Mutating a minibinder against a Burkholderiaceae D15 domain protein

The binder covers an exposed strand edge and the largely hydrophobic sheet face beside it on the target, a bacterial surface antigen (D15) domain-containing protein from Burkholderiaceae. All structures and binding effects here are predicted, not measured.

Target sequence: MYAARGFTWIPLTHTLILGLRLDTKFSTGDIPFYAQPYVDLRGVQKGRYQDRNALAAEAELRWDVTPRWSLLGFSGVGKAYGRLQSFSQAQNVQSVGAGFRYLIARKLGVSIGIDVAHSKDQNAFYIQVGSAWR

Starting binder, 73 residues: LERDRRERLRLILEELKRAALEYARERGVPDVSVEMRDGDGGLNLTLRFDPNPDFEVAAQILRRIVEVVEEYA

The two are predicted to dock like this:
């Protein structure tokens, strides 16, 4: 099994930041179904789109409205393929969403936030807590 | 010092994870999932509510998060 993930953050201004993510997972041989790659996008149920291989790309725009409050919007695309369907035959998965972050504990660097996301006919709601972006 | 800060964050997030799972069980909310990720920049806890978010449950979990962070900070 092979997995590679890349992130980059591009400051467009001192308060507006573009984030880009590429997530790839490939598998070979016999693996348990619970270990199969799946499309990892906000708004997509985990395991909904899984196969031998999975790709996901996501862009996020974050606006630091104040030193503590941030708003964000994001969109992503993904595909799972290899065993059940070829790359060209597999369904393209798209998600979109928005959210906010609040730096609740400045000393510890802890933020809390909410994301809401949508894909095809699914909606998802997330509570995020942490000191980092992932 | 940095190691101590990260350890405090881990304790906070573990307590939050435990509390969220227990609250979801008590309220019969079957689609709350919890994931912790340990990255280069820190620790994150993600709670996913789908397909049908219960906003009352979400609000109580948020309130608990604030309480826990205040206790450890």

The binder's second strand pairs with the backbone of target Phe125, Ile127, Val129 and Ser131. Its second helix covers the neighbouring side chains, including target Ile104 and Ile112, and its first helix reaches target Leu108. Every mutation is in the binder, and the starting design is the first running best.

The first mutant is Leu13Ala+Leu45Val. Leu13 rests against target Val129, and Leu45 pairs with that residue's backbone. With both mutations present, predicted binding appears about unchanged. Ala13 loses the contact, but Val45 keeps the pairing and binder Leu16 now meets Val129, perhaps compensating. Neither mutation is kept.

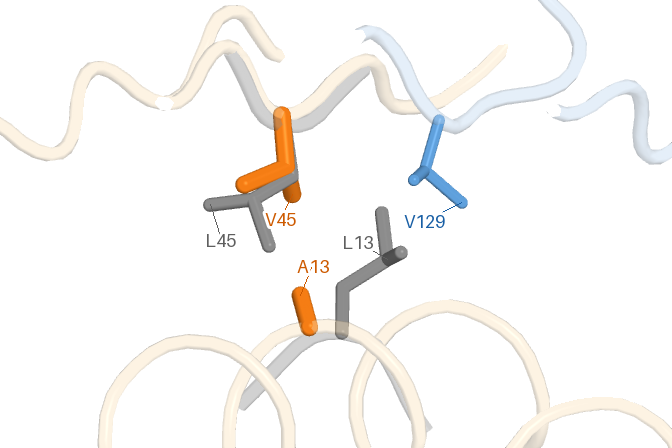
Leu13Ala+Leu45Val near target Val129, with old side chains gray, new ones orange and target residues blue. Dashes in these pictures mark polar contacts in a single prediction; the text counts only contacts that most of the models share.

Leu13Phe+Leu47Val+Ile61Tyr changes Leu13, on target Val129, along with strand residue Leu47 and helix residue Ile61, both on target Ile127. Should these be adopted, the target is expected to be held far more tightly. Phe13 and Tyr61 keep those partners, while Val47 retains only backbone pairing. The rings may fill space better beside a smaller strand residue, though no mutation is isolated. This becomes the running best.

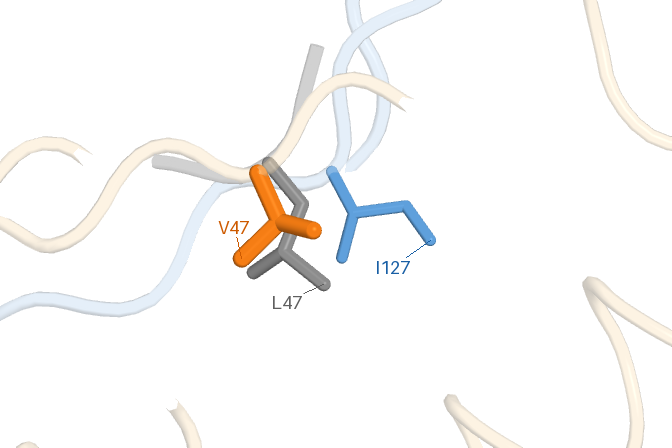
Leu47Val beside target Ile127.

Phe55Pro+Ala58His alters the second helix, where Phe55 now has no stable contact and Ala58 touches target Phe125. Status of the pair: predicted affinity improved over the running best. Pro55 stays off the target, while His58 reaches both Phe125 and Ile127 there, a plausible source of the gain. Both mutations carry forward.

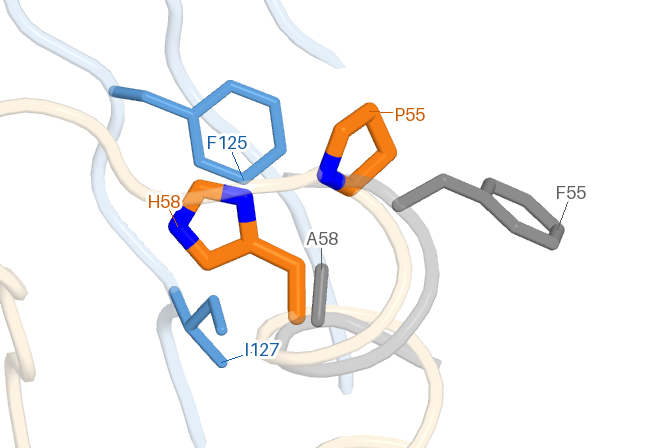
Phe55Pro+Ala58His with target Phe125 and Ile127.

Leu45Val+Val47Leu changes the strand residues paired with target Val129 and Ile127. Here's the takeaway: modelled binding deteriorates sharply. No reliable bound arrangement emerges, so contacts cannot explain the loss. Each residue is tolerated in an earlier design, suggesting that its surroundings matter.

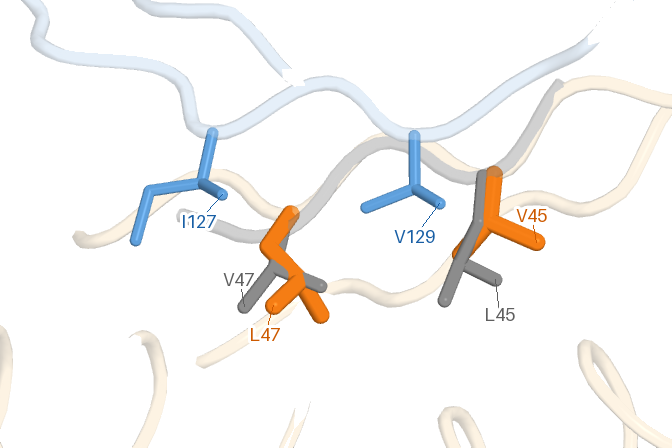
Leu45Val+Val47Leu with target Ile127 and Val129.

His58Leu+Val66Glu replaces the histidine on target Phe125 and Ile127 and the valine on target Ile104. In their presence, computed binding appears diminished. Both new residues keep those partners, but binder Asn44 loses its hydrogen bonds to the target backbone. Placing a carboxylate against isoleucine may cost hydration without supplying a polar partner.

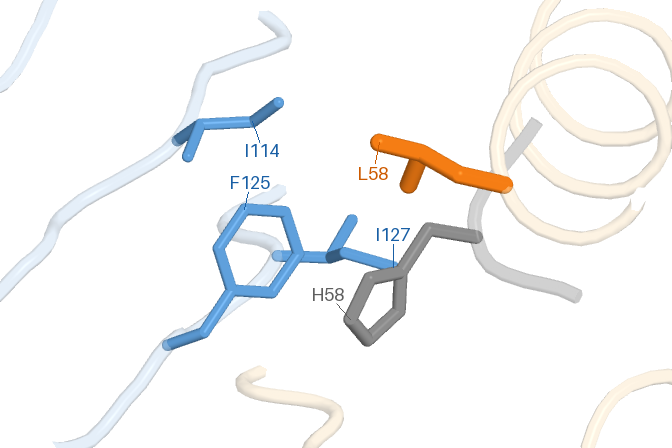
His58Leu among target Ile114, Phe125 and Ile127.

In Val47Ala+Ala73Gly, the old valine pairs with target Ile127 and the terminal alanine grazes target Leu108. Should the pair be adopted, the predicted hold on the target will be weaker. Those contacts persist, although binder Asn44 again loses its backbone bonds. Alanine favors strands less than valine does, which may loosen the paired edge.

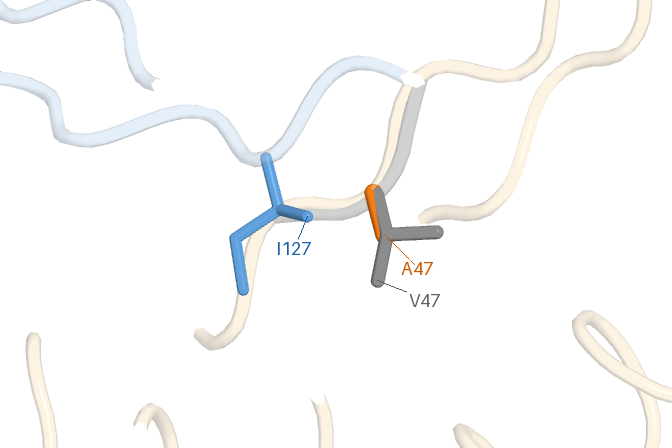
Val47Ala beside target Ile127.

Ile12Arg+Leu45Val changes a first-helix residue that brushes target Leu108 and the strand partner of target Val129. Status of this mutant: predicted affinity greatly diminished versus the running best. The binder cannot be placed with confidence. A charge near hydrophobic packing could be responsible, but Val45 may contribute too.

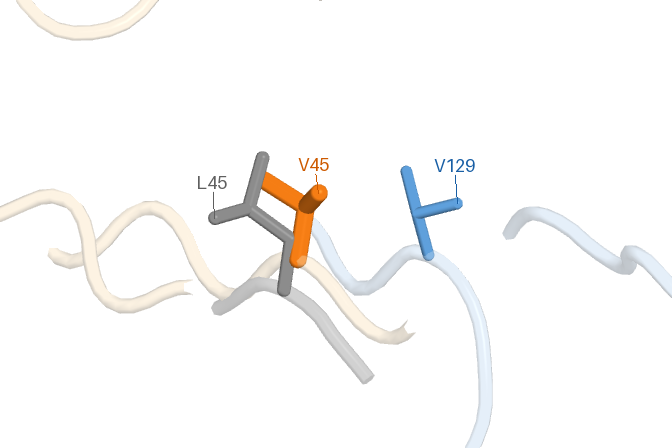
Leu45Val beside target Val129.

His58Val+Tyr61Leu+Val69Ile runs along the second helix. His58 covers target Phe125 and Ile127, Tyr61 shares Ile127, and Val69 skims target Ile104, Ala105 and Val110. The takeaway is that predicted binding deteriorates. Ile69 settles on target Ile104 and Leu61 keeps its partner, but Val58 reaches only Phe125. Smaller side chains probably cover target Ile127 less well.

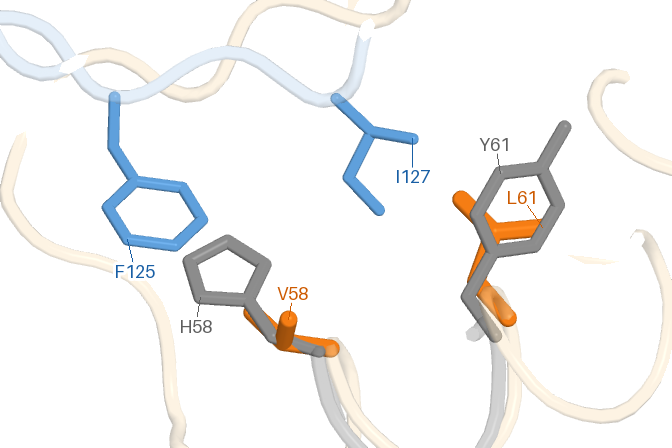
His58Val+Tyr61Leu with target Phe125 and Ile127.

Leu43Ile+Ile65Leu swaps isomers where Leu43 pairs with target Ser131 and Ile65 lies against target Ile112 and Val129. With these in place, modelled binding appears reduced. Both positions keep their partners, but binder His58 leaves target Ile127 and binder Asn44 loses its backbone bonds. Altered branching may shift the fit nearby.

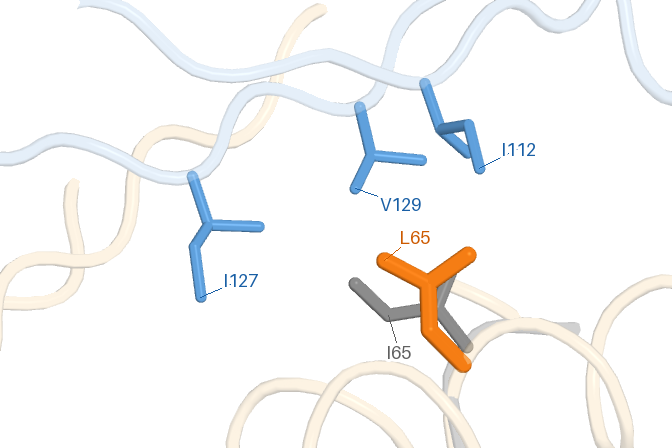
Ile65Leu among target Ile112, Ile127 and Val129.

Phe13Leu+Leu45Val+Leu62Ile involves Phe13 and Leu45, both at target Val129, and Leu62, which spans target Ile112 and Ile127. If it is adopted, the target is expected to be held more weakly. The Val129 contacts survive, but Ile62 touches only Ile112. Losing that span may matter, as may losing the ring at position 13.

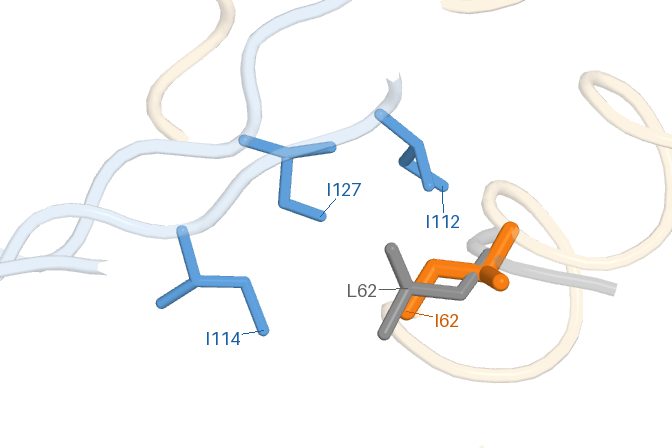
Leu62Ile among target Ile112, Ile114 and Ile127.

Next is Arg37Asp+Thr46Leu. Arg37 forms a salt bridge with target Asp40 while lying near target Arg5 and Arg134; Thr46 touches target Tyr126 and hydrogen-bonds to target Gln128. Status: computed affinity diminished versus the running best. Asp37 makes no lasting contact, and Leu46 adds contact with target Arg42 but cannot make the hydrogen bond. Either lost polar interaction could explain the decline.

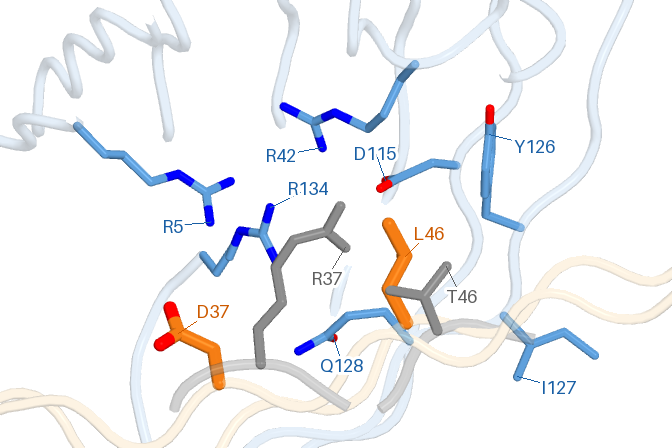
Arg37Asp+Thr46Leu with target residues including Arg42, Tyr126, Gln128 and Arg134.

Leu45Met+Ile65Val+Tyr72His changes the strand partner of target Val129, the isoleucine on target Ile112 and Val129, and a tyrosine grazing target Leu108. Here's the takeaway: predicted binding holds roughly steady. Met45 preserves the pairing and His72 the light touch. Val65 loses Ile112, perhaps offset by binder Val69 meeting target Val110. The running best stays.

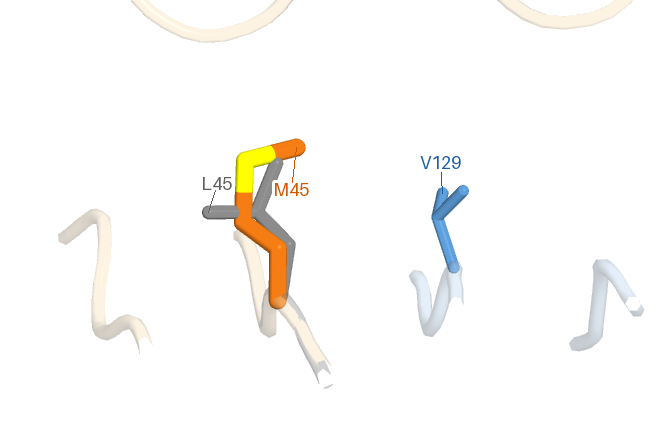
Leu45Met beside target Val129.

His58Leu+Leu62Gln replaces residues that share target Ile127 and also touch target Phe125 and Ile112, respectively. In their presence, modelled binding appears greatly diminished. Leu58 keeps only Phe125, and Gln62 merely brushes target Ile112 and Ile114. A polar amide probably suits this greasy patch poorly.

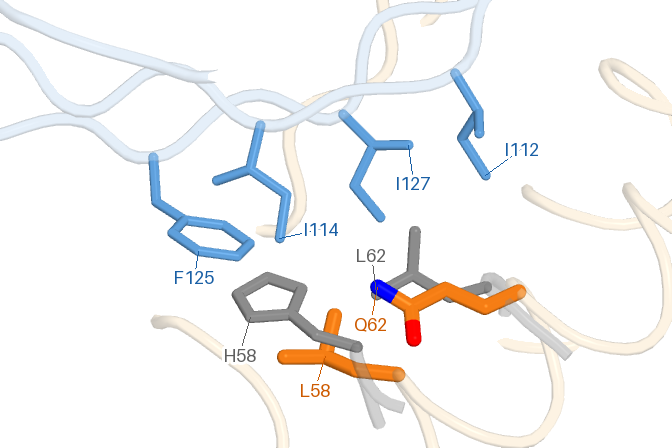
His58Leu+Leu62Gln with target Ile112, Ile114, Phe125 and Ile127.

In Phe13Met+Ile65Phe, both old residues contact target Val129, and Ile65 also meets target Ile112. Should these be adopted, the predicted grip will be far weaker. Met13 adds target Gly130 and Phe65 adds target Ile127, yet binder Gly41 and Asn44 lose hydrogen bonds to the target. The bulky ring may wedge the interface out of shape.

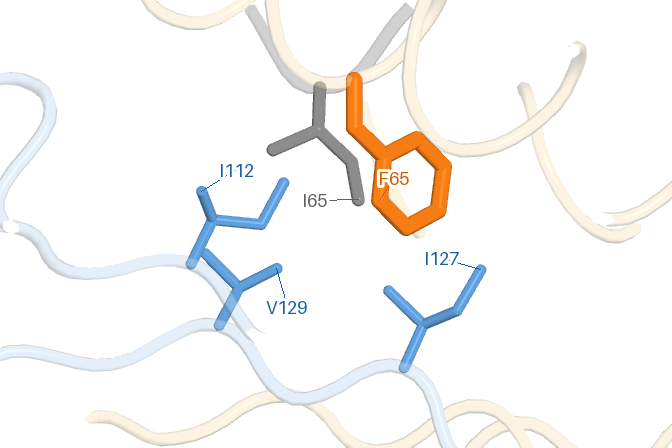
Ile65Phe among target Ile112, Ile127 and Val129.

Leu1Ser+Ala73Gln alters the chain ends, where Leu1 has no stable contact and Ala73 just reaches target Leu108. Status of the pair: predicted affinity improved over the running best. Ser1 remains free, while Gln73 lies against target Ala105 and Leu108. Its longer reach is the likelier explanation, though it is not tested alone. Both mutations carry forward.

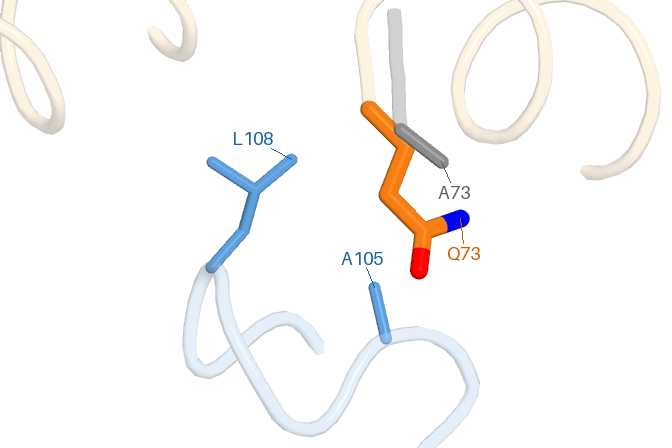
Ala73Gln with target Ala105 and Leu108.

Thr46Ile+Arg48Leu changes strand residues that both touch target Tyr126. Thr46 hydrogen-bonds to target Gln128, and Arg48 to the backbone of target Phe125. The takeaway here is that computed binding deteriorates. Both replacements still touch Tyr126, but neither hydrogen bond survives, suggesting that this face of the strand rewards polar groups.

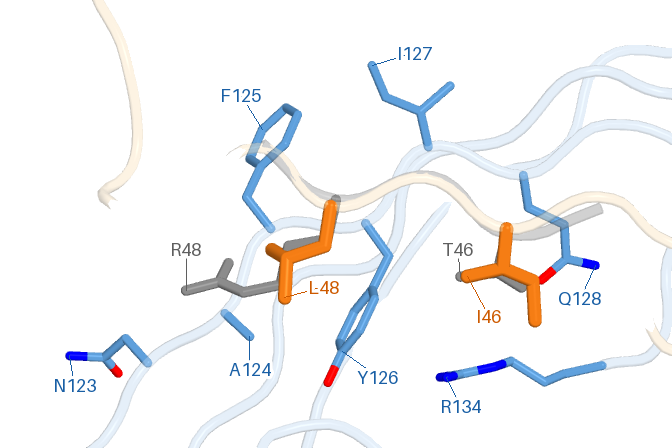
Thr46Ile+Arg48Leu with target residues including Phe125, Tyr126, Gln128 and Arg134.

In Leu16Asp+Leu45Phe+Val66Phe, Leu16 rests on target Val129, Leu45 pairs with it, and Val66 currently lacks a steady partner. With all three mutations present, predicted binding appears severely diminished. No dependable complex forms in the model. A buried charge or crowding by the rings could be the cause.

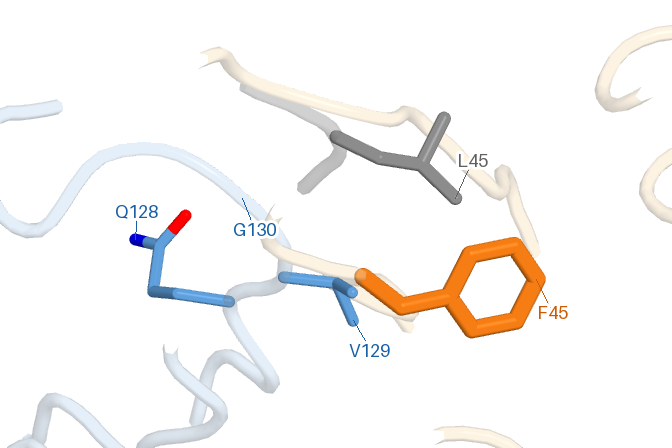
Leu45Phe laid onto the earlier design's pose, with target Gln128, Val129 and Gly130.

Arg5Asn+Phe49Arg replaces an arginine that touches target Leu108 and hydrogen-bonds to its backbone, and a phenylalanine grazing target Ile127. If the pair is adopted, the target is expected to be held far more weakly. The binder's placement is too uncertain to read contacts. Asparagine may fall short of the loop, and Arg49 may bring charge into nonpolar surroundings.

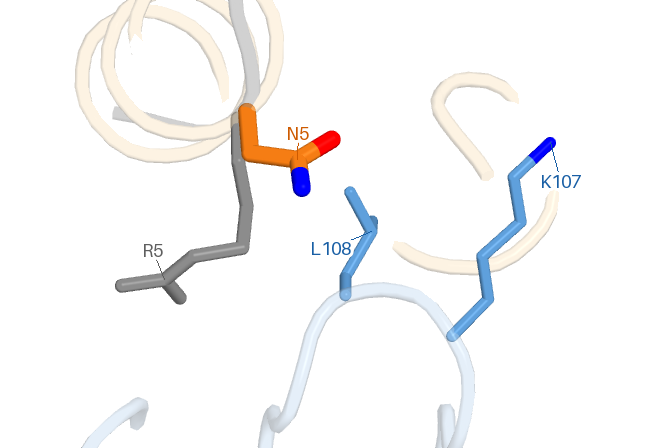
Arg5Asn laid onto the earlier design's pose, with target Lys107 and Leu108.

Leu62Pro+Tyr72Phe changes the leucine spanning target Ile112 and Ile127 and the tyrosine skimming target Leu108. Status: modelled affinity greatly diminished versus the running best. Pro62 keeps only Ile127, and Phe72 has no lasting contact. Proline lacks the amide hydrogen a helix needs and probably distorts this one midway.

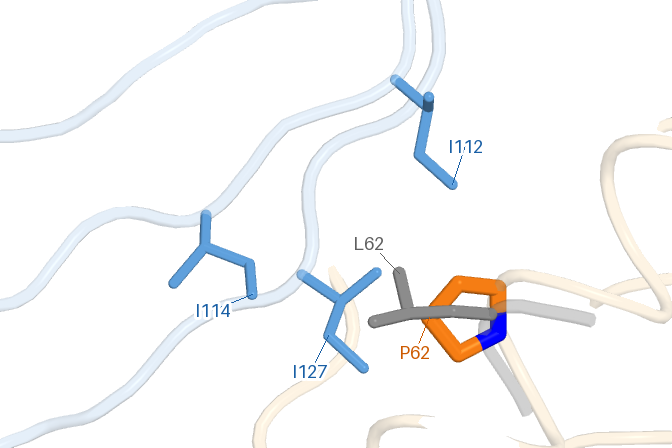
Leu62Pro among target Ile112, Ile114 and Ile127.

The overall best design is Leu1Ser+Leu13Phe+Leu47Val+Phe55Pro+Ala58His+Ile61Tyr+Ala73Gln. It is predicted to bind far better than the start, with a confidently modelled interface.

Final binder: SERDRRERLRLIFEELKRAALEYARERGVPDVSVEMRDGDGGLNLTVRFDPNPDPEVHAQYLRRIVEVVEEYQ

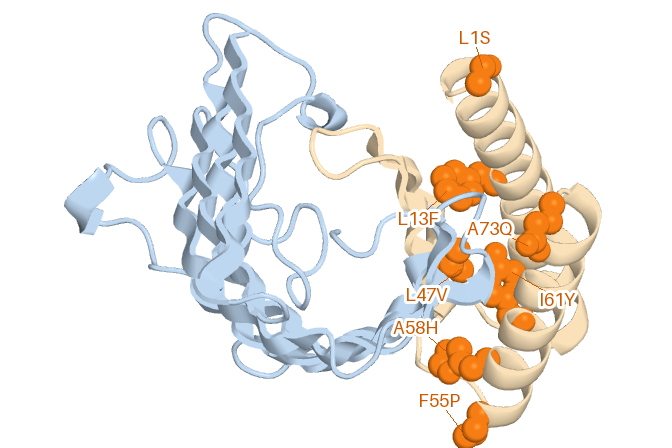
The final complex, with the target pale blue, the binder pale orange and side chains that differ from the start as orange spheres.

The predictions favor a binder strand whose positions 43, 45 and 47 pair with the backbone of target Ser131, Val129 and Ile127, with leucine, leucine and valine the best combination seen. Between and beside them, binder Asn44, Thr46 and Arg48 supply hydrogen bonds. The bonds from Asn44 recur among the losses in mutants predicted to be weaker.

Over the sheet face, the predictions favor close, mostly hydrophobic cover: binder Phe13 and Leu16 on target Val129, the rings of binder His58 and Tyr61 on target Ile127, and aliphatic binder Leu62 and Ile65 reaching target Ile112. At the rim, the long polar side chains of binder Arg5 and Gln73 meet target Leu108.

They disfavor charged or polar replacements for the aliphatic residues on the hydrophobic patch, proline in mid-helix, a bulky ring at position 65, and greasy replacements for the strand's hydrogen-bonding residues. Because the mutations come in groups, each of these single-position preferences remains an inference.